Mutating a minibinder against a VWA domain-containing protein

The target is a VWA domain-containing protein from Pseudomonadota.

Target sequence: MTLHLVCDISGSMSDGGKPFIMRTLVTTVAQWVLYGYGRTEITLWAWGSEARRIPDWGTRSEFPEQLLSCAGTANGSSLIQSLGDKPDGKVLLFTDGFWSRDDARALKRWKDNLPSNMLRIIKIGADANPQLKGPDLFSSDELFSALDGWLQEDEEWA

Starting binder sequence: SALIGYLKRFARWAVRAADEREARALVKKILRNLAILTGVSFDDLYRPVEEELERALREKRRASGQ

Backbone model:
Amino acid sequence: MTLHLVCDISGSMSDGGKPFIMRTLVTTVAQWVLYGYGRTEITLWAWGSEARRIPDWGTRSEFPEQLLSCAGTANGSSLIQSLGDKPDGKVLLFTDGFWSRDDARALKRWKDNLPSNMLRIIKIGADANPQLKGPDLFSSDELFSALDGWLQEDEEWA
Amino acid sequence: SALIGYLKRFARWAVRAADEREARALVKKILRNLAILTGVSFDDLYRPVEEELERALREKRRASGQ
Repeated sequence: MTLHLVCDISGSMSDGGKPFIMRTLVTTVAQWVLYGYGRTEITLWAWGSEARRIPDWGTRSEFPEQLLSCAGTANGSSLIQSLGDKPDGKVLLFTDGFWSRDDARALKRWKDNLPSNMLRIIKIGADANPQLKGPDLFSSDELFSALDGWLQEDEEWA
Repeated sequence: SALIGYLKRFARWAVRAADEREARALVKKILRNLAILTGVSFDDLYRPVEEELERALREKRRASGQ
């Protein structure tokens, strides 16, 4: 199974240490998958004006430092086009939730048409968009709650 | 808590995957990251996990020394 890690690198994400929190979150998920969910593949996506997969990235990879330079917009249509209307795996999105009206609307339509177990969002920052809430939304201190029971454990030998 | 339960499982996995020194380093690395994310002190996270880590290490030594 595949877990897509999507990093919002838009300009609002440059504030308050958000890129460093995002790095810690991604690094922790990679350790989590490597040591507890070994049958899960992970991918990393930079989501700005376009959503682009980071090539050759996996659980043993370093966090790409270029993702710390957050600027510009987060284009919802590009993300949806890249992952598809029916993504081939689960999606974990790291964002402060400050998107344009058009992007927010496109993402809401996409999310509403996904299975409830497909997309989870980690909200980054004390100032993260308070309108972005629901059972699939978690703050950065709730990373474990967002993953536990959501990914299939790889304890076949236990 | 559920987080502590997960970290105990992680510790058991680390003991299977690595030698004692490396297993301890792996456990401490994830705990440092979680301390950053949650604001819980490293020591408060480590205390309950250390018991499981030491138990897993004893079990591994017994199994390999048999």

All structures and effects on binding described here are computed predictions, not laboratory measurements.

What happens when the starting binder takes on F10M and K29A together? The calculation disfavors this variant, so the start remains the parent sequence. In it, F10 on the first helix rests against target Y35, and K29 on the second helix meets target Q31. The variant cannot be placed reliably on the target. Losing an aromatic ring or a long side chain could each matter, but their effects cannot be separated here.

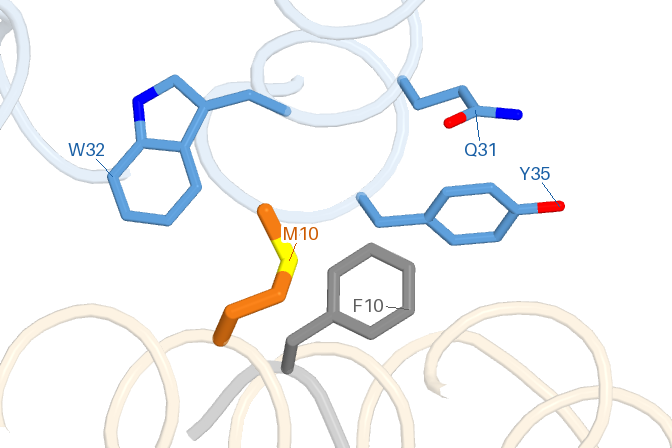
F10M near target Q31, W32 and Y35, with the old side chain in gray, the new one in orange and target residues in blue. Here and below, any dashes link polar atoms that lie close in one sampled model; the text goes by what most predictions agree on, which may be fewer bonds.

How do W13M and L26E fare as a pair? They are strongly favored, and the variant becomes the parent sequence. M13 keeps the tryptophan's contact with target Y35 and also reaches target W157. E26 lies against Y35 as leucine did, but adds hydrogen bonds to target Q31, including one involving backbone. Binder F10 and I30 also gain contact with Q31, while R9 loses its salt bridge to target D148. The new hydrogen bonds are a plausible source of the gain, though neither mutation is tested alone here.

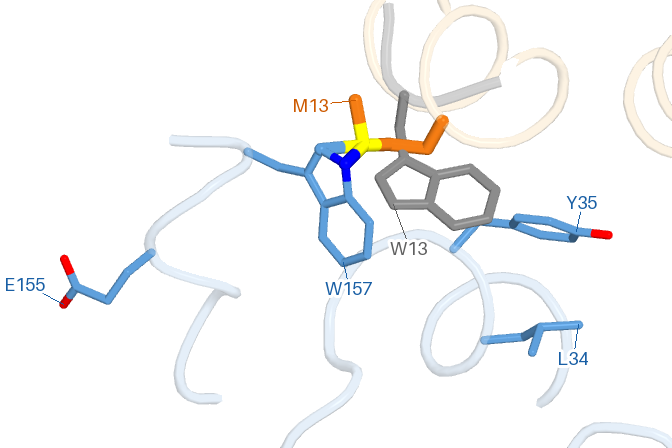
W13M beside target L34, Y35, E155 and W157.

What about combining E26Y with L34H? The calculation strongly disfavors the pair, and neither is kept. Y26 still touches target Q31 and Y35 but lacks the glutamate's hydrogen bonds, and binder K29 loses Q31. H34 retains the leucine's contact with target T28 and adds target F144. Lost hydrogen bonding, a more polar side chain at position 34, or both may outweigh the contacts gained.

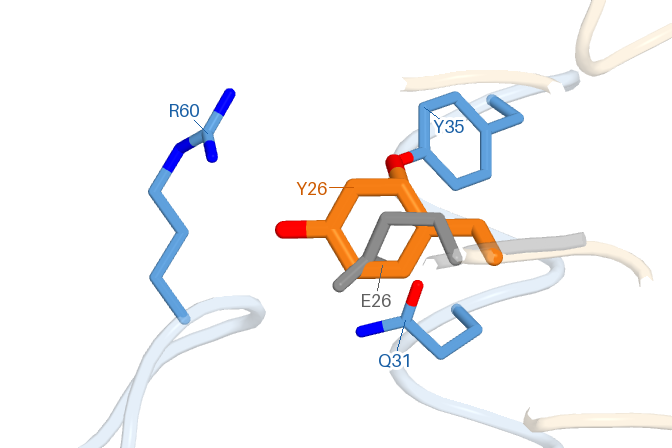
E26Y with target Q31, Y35 and R60.

Does A2R, near the binder's N terminus, make a difference? The calculation is essentially indifferent, so alanine stays. A2 sits against target F144, whereas the much longer arginine only grazes target F144 and S145. Its charge seems to find no useful partner there.

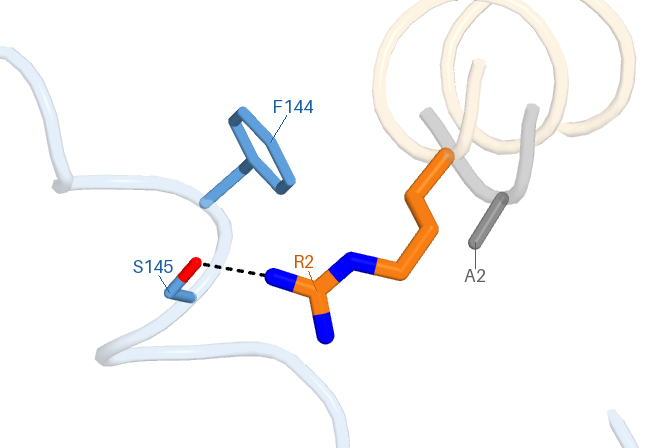
A2R next to target F144 and S145.

And L3G, one residue along? This too comes out about even and is not carried forward. Leucine touches target F144, while glycine makes no lasting contact, and binder M13 picks up target G36. The leucine's contact appears to be dispensable.

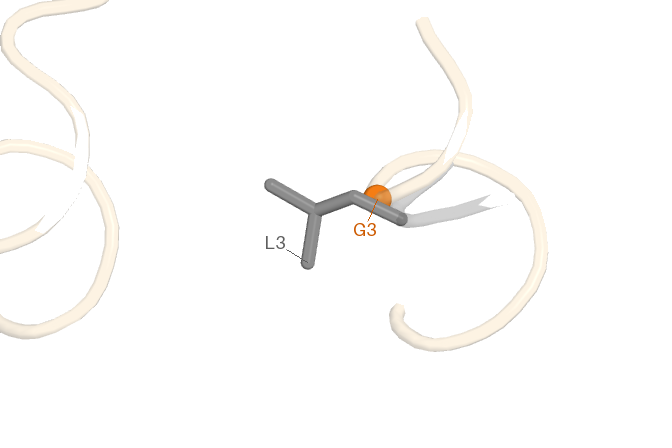
L3G, with the old binder laid onto the new pose and no target residue close enough to be drawn.

What do A17W and P48G do together? This variant is favored by the calculation and becomes the parent sequence. W17 offers target Y35 a broad ring where alanine offered a methyl group, and binder R9 regains its salt bridge to target D148. Position 48, in the third helix, has no persistent target contact before or after. Removing a helical proline could still affect the fold, so the gain cannot be assigned to either mutation.

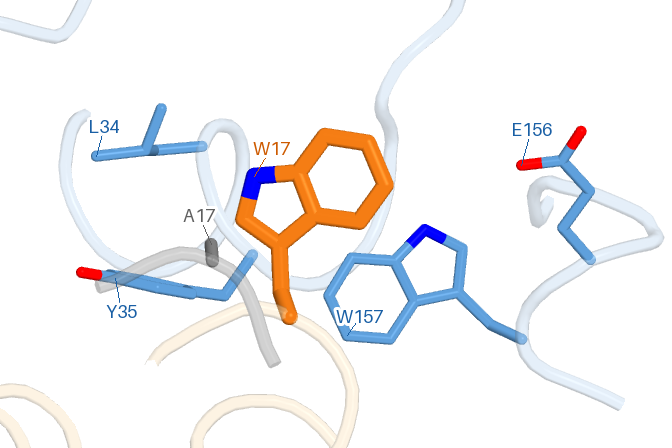
A17W among target L34, Y35, E156 and W157.

How does the second helix respond to N33H? The mutation is disfavored, and asparagine stays. Histidine keeps the contact with target T24 and extends to target T27, but binder L7 loses touch with target F144. The bulkier ring may shift how the binder sits, a reminder that an added contact need not improve predicted binding.

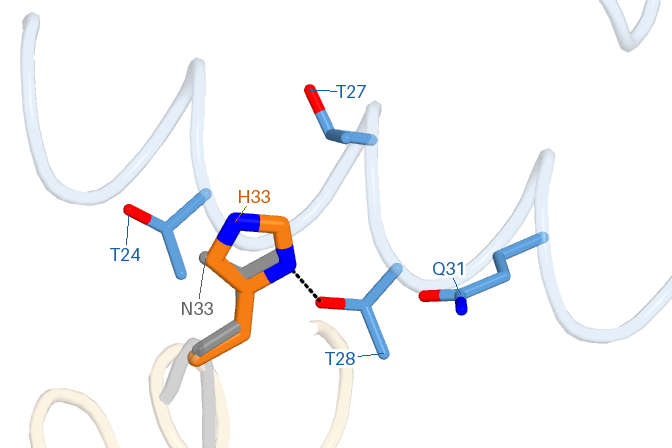
N33H alongside target T24, T27, T28 and Q31.

What if two side chains are shortened at once, with E22D and K29A? The calculation disfavors this by a wide margin, leaving the parent sequence unchanged. E22 hydrogen bonds to target Y35, but aspartate, one methylene shorter, holds no steady contact. A29 only brushes target Q31, where lysine lay against it. Other contacts rearrange too, with binder Y6 losing its hydrogen bond to target D148 and F10 losing target W32. Reach probably matters at one or both sites, and both variants containing K29A fare poorly, though neither isolates it.

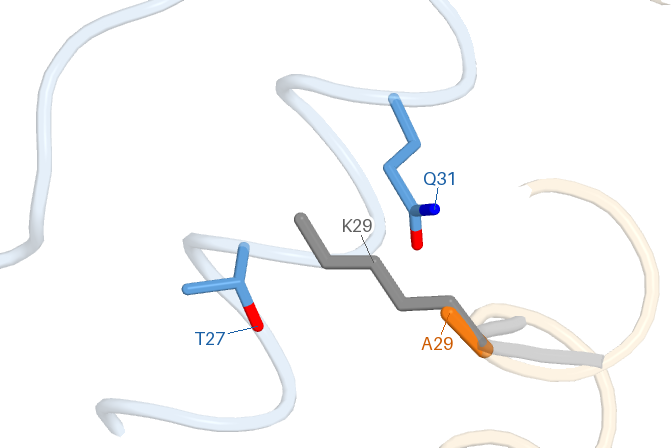
K29A near target T27 and Q31.

What comes of trading charge for a hydrophobic side chain with R9L? The result is roughly neutral, and R9 is retained. The salt bridge to target D148 disappears, while leucine meets target W157 and binder Y6 gains target W32. The new nonpolar contacts may make up for the lost ion pair.

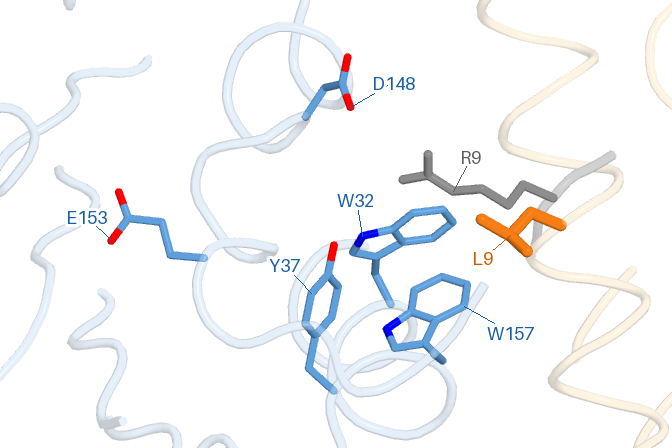
R9L with target W32, Y37, D148, E153 and W157.

How does the opposite kind of trade, L34K, turn out? It is strongly disfavored by the calculation and is dropped. Both side chains lie against target F144, but in the variant binder L3 loses its own contact with that ring. The likely cost is putting a charged group in a hydrophobic spot, which would also fit the poor result for the pair containing polar L34H.

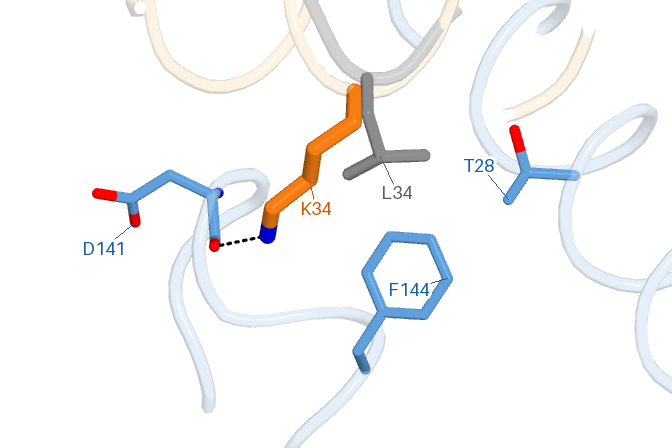
L34K beside target T28, D141 and F144.

Do M13R and K60L change the picture? The calculation has no real preference, so the parent sequence stands. R13 preserves methionine's contacts with target Y35 and W157 and adds a salt bridge to target E153, while position 60 has no steady contact in either form. Binder E26 and N33 gain hydrogen bonds to target Y35 and T28, respectively. The contacts do not explain why these additions bring no net benefit.

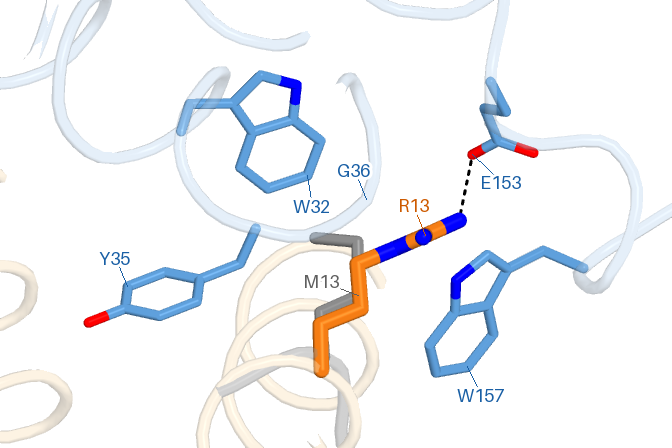
M13R among target W32, Y35, G36, E153 and W157.

What about a negative charge at the same position, M13E? This mutation is heavily disfavored and is not kept. Glutamate still touches target Y35 but loses target W157, and binder L7 comes away from target F144. Since the arginine variant is tolerated, charge as such is unlikely to be the problem. Glutamate offers less nonpolar surface and may be repelled by nearby acidic target residues such as E153.

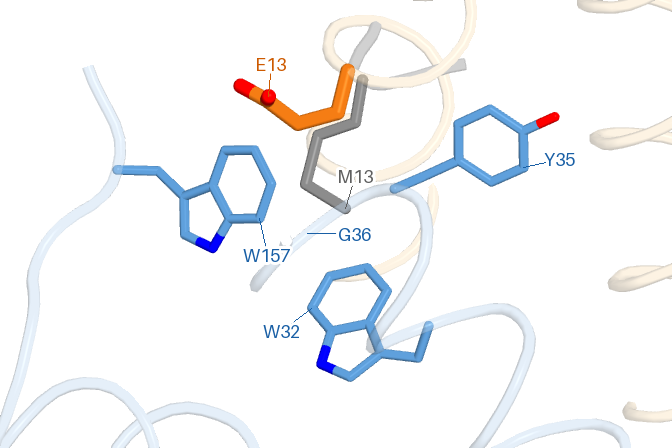
M13E near target W32, Y35, G36 and W157.

What happens with M13W, which restores the starting residue? The calculation favors it, making this variant the parent sequence. Where methionine touched target Y35 and W157, tryptophan spreads across target W32, Y35, G36 and Y37 and hydrogen bonds to the backbone of W157. Binder Y6 also gains target W32, and W17 gains target E156. A broad ring with a hydrogen bond donor seems well suited to this aromatic patch. The result also suggests that L26E drove the earlier gain when paired with W13M.

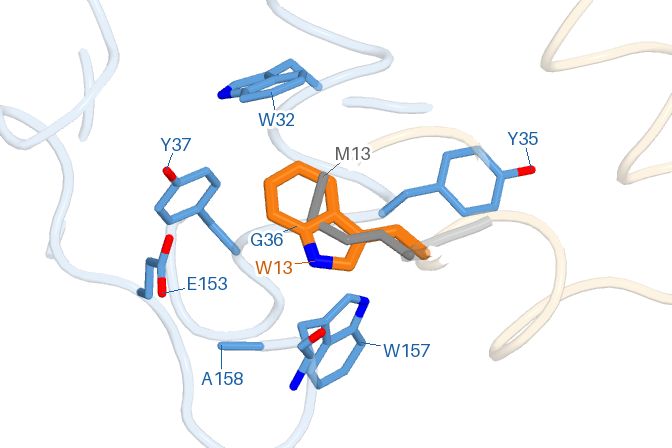
M13W with target W32, Y35, G36, Y37 and W157.

Does W17A, another return to a starting residue, matter? It is neither favored nor disfavored to any clear degree, so W17 stays. Alanine keeps the contact with target Y35 but gives up target E156 and W157, while binder W13 settles against W157. With tryptophan at position 13, a second large ring may be largely redundant.

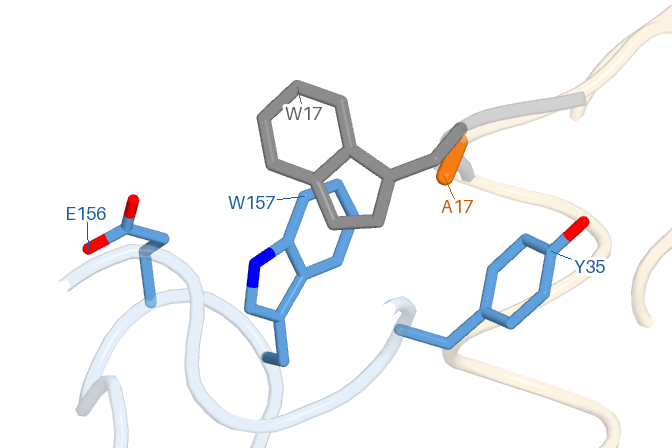
W17A beside target Y35, E156 and W157.

How does the neighboring mutation R16H compare? The calculation rates it about level with the parent sequence, which is kept. Arginine hydrogen bonds to the backbone of target E156, whereas histidine finds no stable partner. Binder W17 also loses E156 but gains a hydrogen bond to the backbone of target Y35. Either that compensates, or the contacts with this target loop may contribute little.

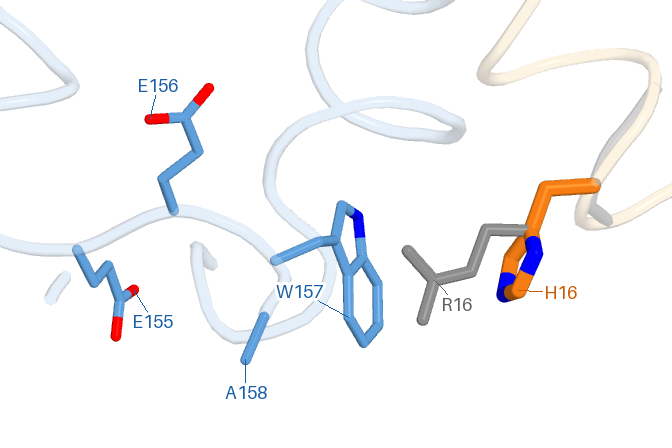
R16H alongside target E155, E156, W157 and A158.

What does exchanging one aromatic ring for another, W13Y, do? It is disfavored, and tryptophan remains. Tyrosine holds on to target Y35 and G36 but loses target W32 and Y37, along with the hydrogen bond to the W157 backbone. Binder R9 now touches W32, while Y6 no longer does. The smaller ring apparently cannot span the same patch.

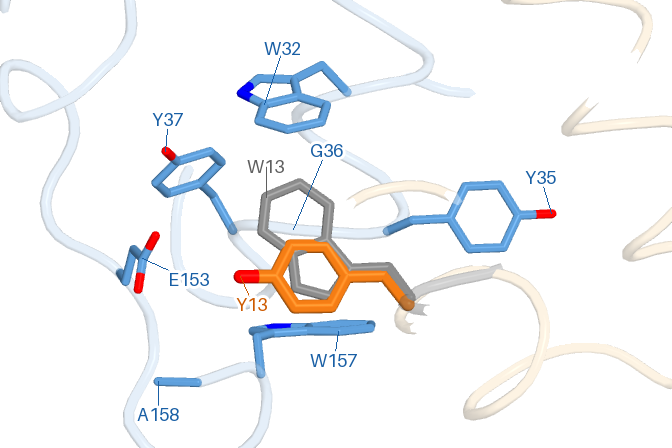
W13Y among target W32, Y35, G36, Y37 and W157.

And a small polar residue there, W13T? The calculation strongly disfavors it, so it is set aside. Threonine touches target Y35 and hydrogen bonds to its backbone, but the rest of the tryptophan's contacts are gone. Binder L7, R9 and F10 also lose their links to target F144, D148 and W32, respectively. A few new contacts elsewhere do not seem to replace the broad ring, and threonine's low helix propensity may add to the cost.

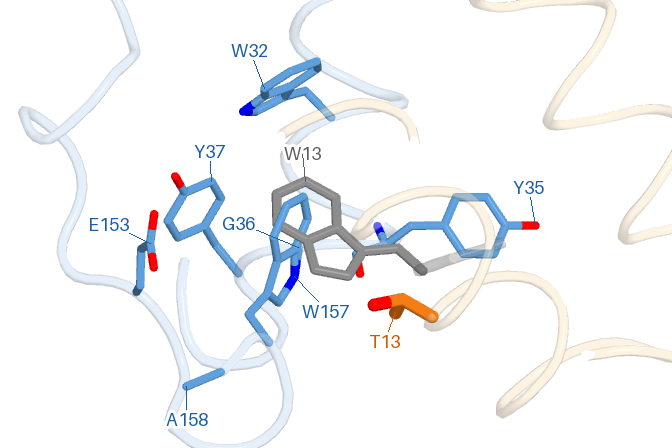
W13T with target W32, Y35, G36, Y37 and W157.

What is the effect of E26F? This variant is sharply disfavored, and glutamate is retained. E26 hydrogen bonds to target Q31 and rests against target Y35, whereas the variant yields no trustworthy bound structure to inspect. Phenylalanine's side chain cannot supply those hydrogen bonds. Together with the leucine and tyrosine variants, this suggests that position 26 needs a well-placed polar group more than hydrophobic bulk.

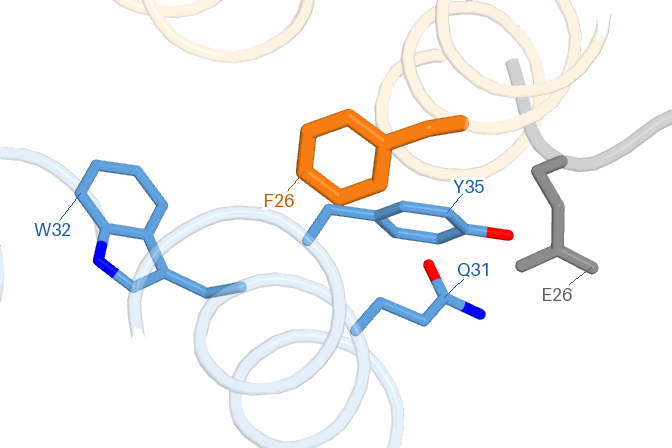
E26F near target Q31, W32 and Y35.

The best design overall is the parent sequence established by M13W. It differs from the start by L26E, A17W and P48G, is strongly favored over it by the calculation, and has a confidently predicted interface.

Final binder sequence: SALIGYLKRFARWAVRWADEREARAEVKKILRNLAILTGVSFDDLYRGVEEELERALREKRRASGQ

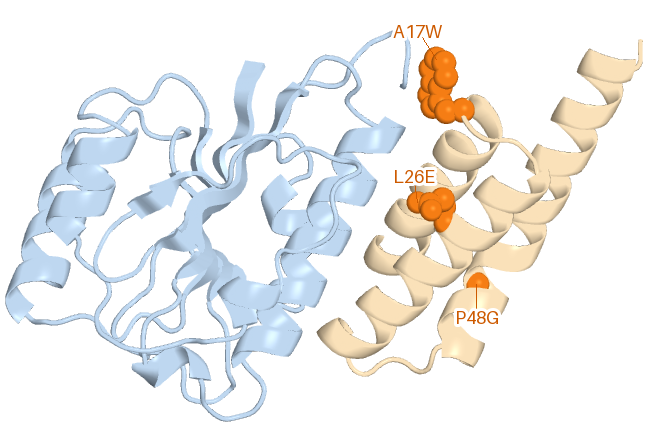
The whole final complex, with the target in pale blue, the binder in pale orange and side chains that differ from the start as orange spheres.

For this target, the predictions favor a binder whose first helix covers the patch around target W32 and Y35 with aromatic side chains: Y6, F10 and W13. Position 13 has the clearest preference, with tryptophan ahead of methionine and tyrosine, and threonine and glutamate far behind. On the second helix, they favor glutamate at position 26, hydrogen bonded to target Q31, a hydrophobic leucine at 34 against target F144, and asparagine over histidine at 33. Keeping the reach of binder E22 and K29 toward target Y35 and Q31 also looks prudent, although the evidence for them, as for F10, comes only from paired mutations.

Binder positions 2, 3, 9, 16 and 17 tolerate the substitutions tried, even though all touch the target at some stage. What the predictions advise against is a small or acidic residue at 13, an aromatic ring in place of glutamate at 26, and a positive charge at 34.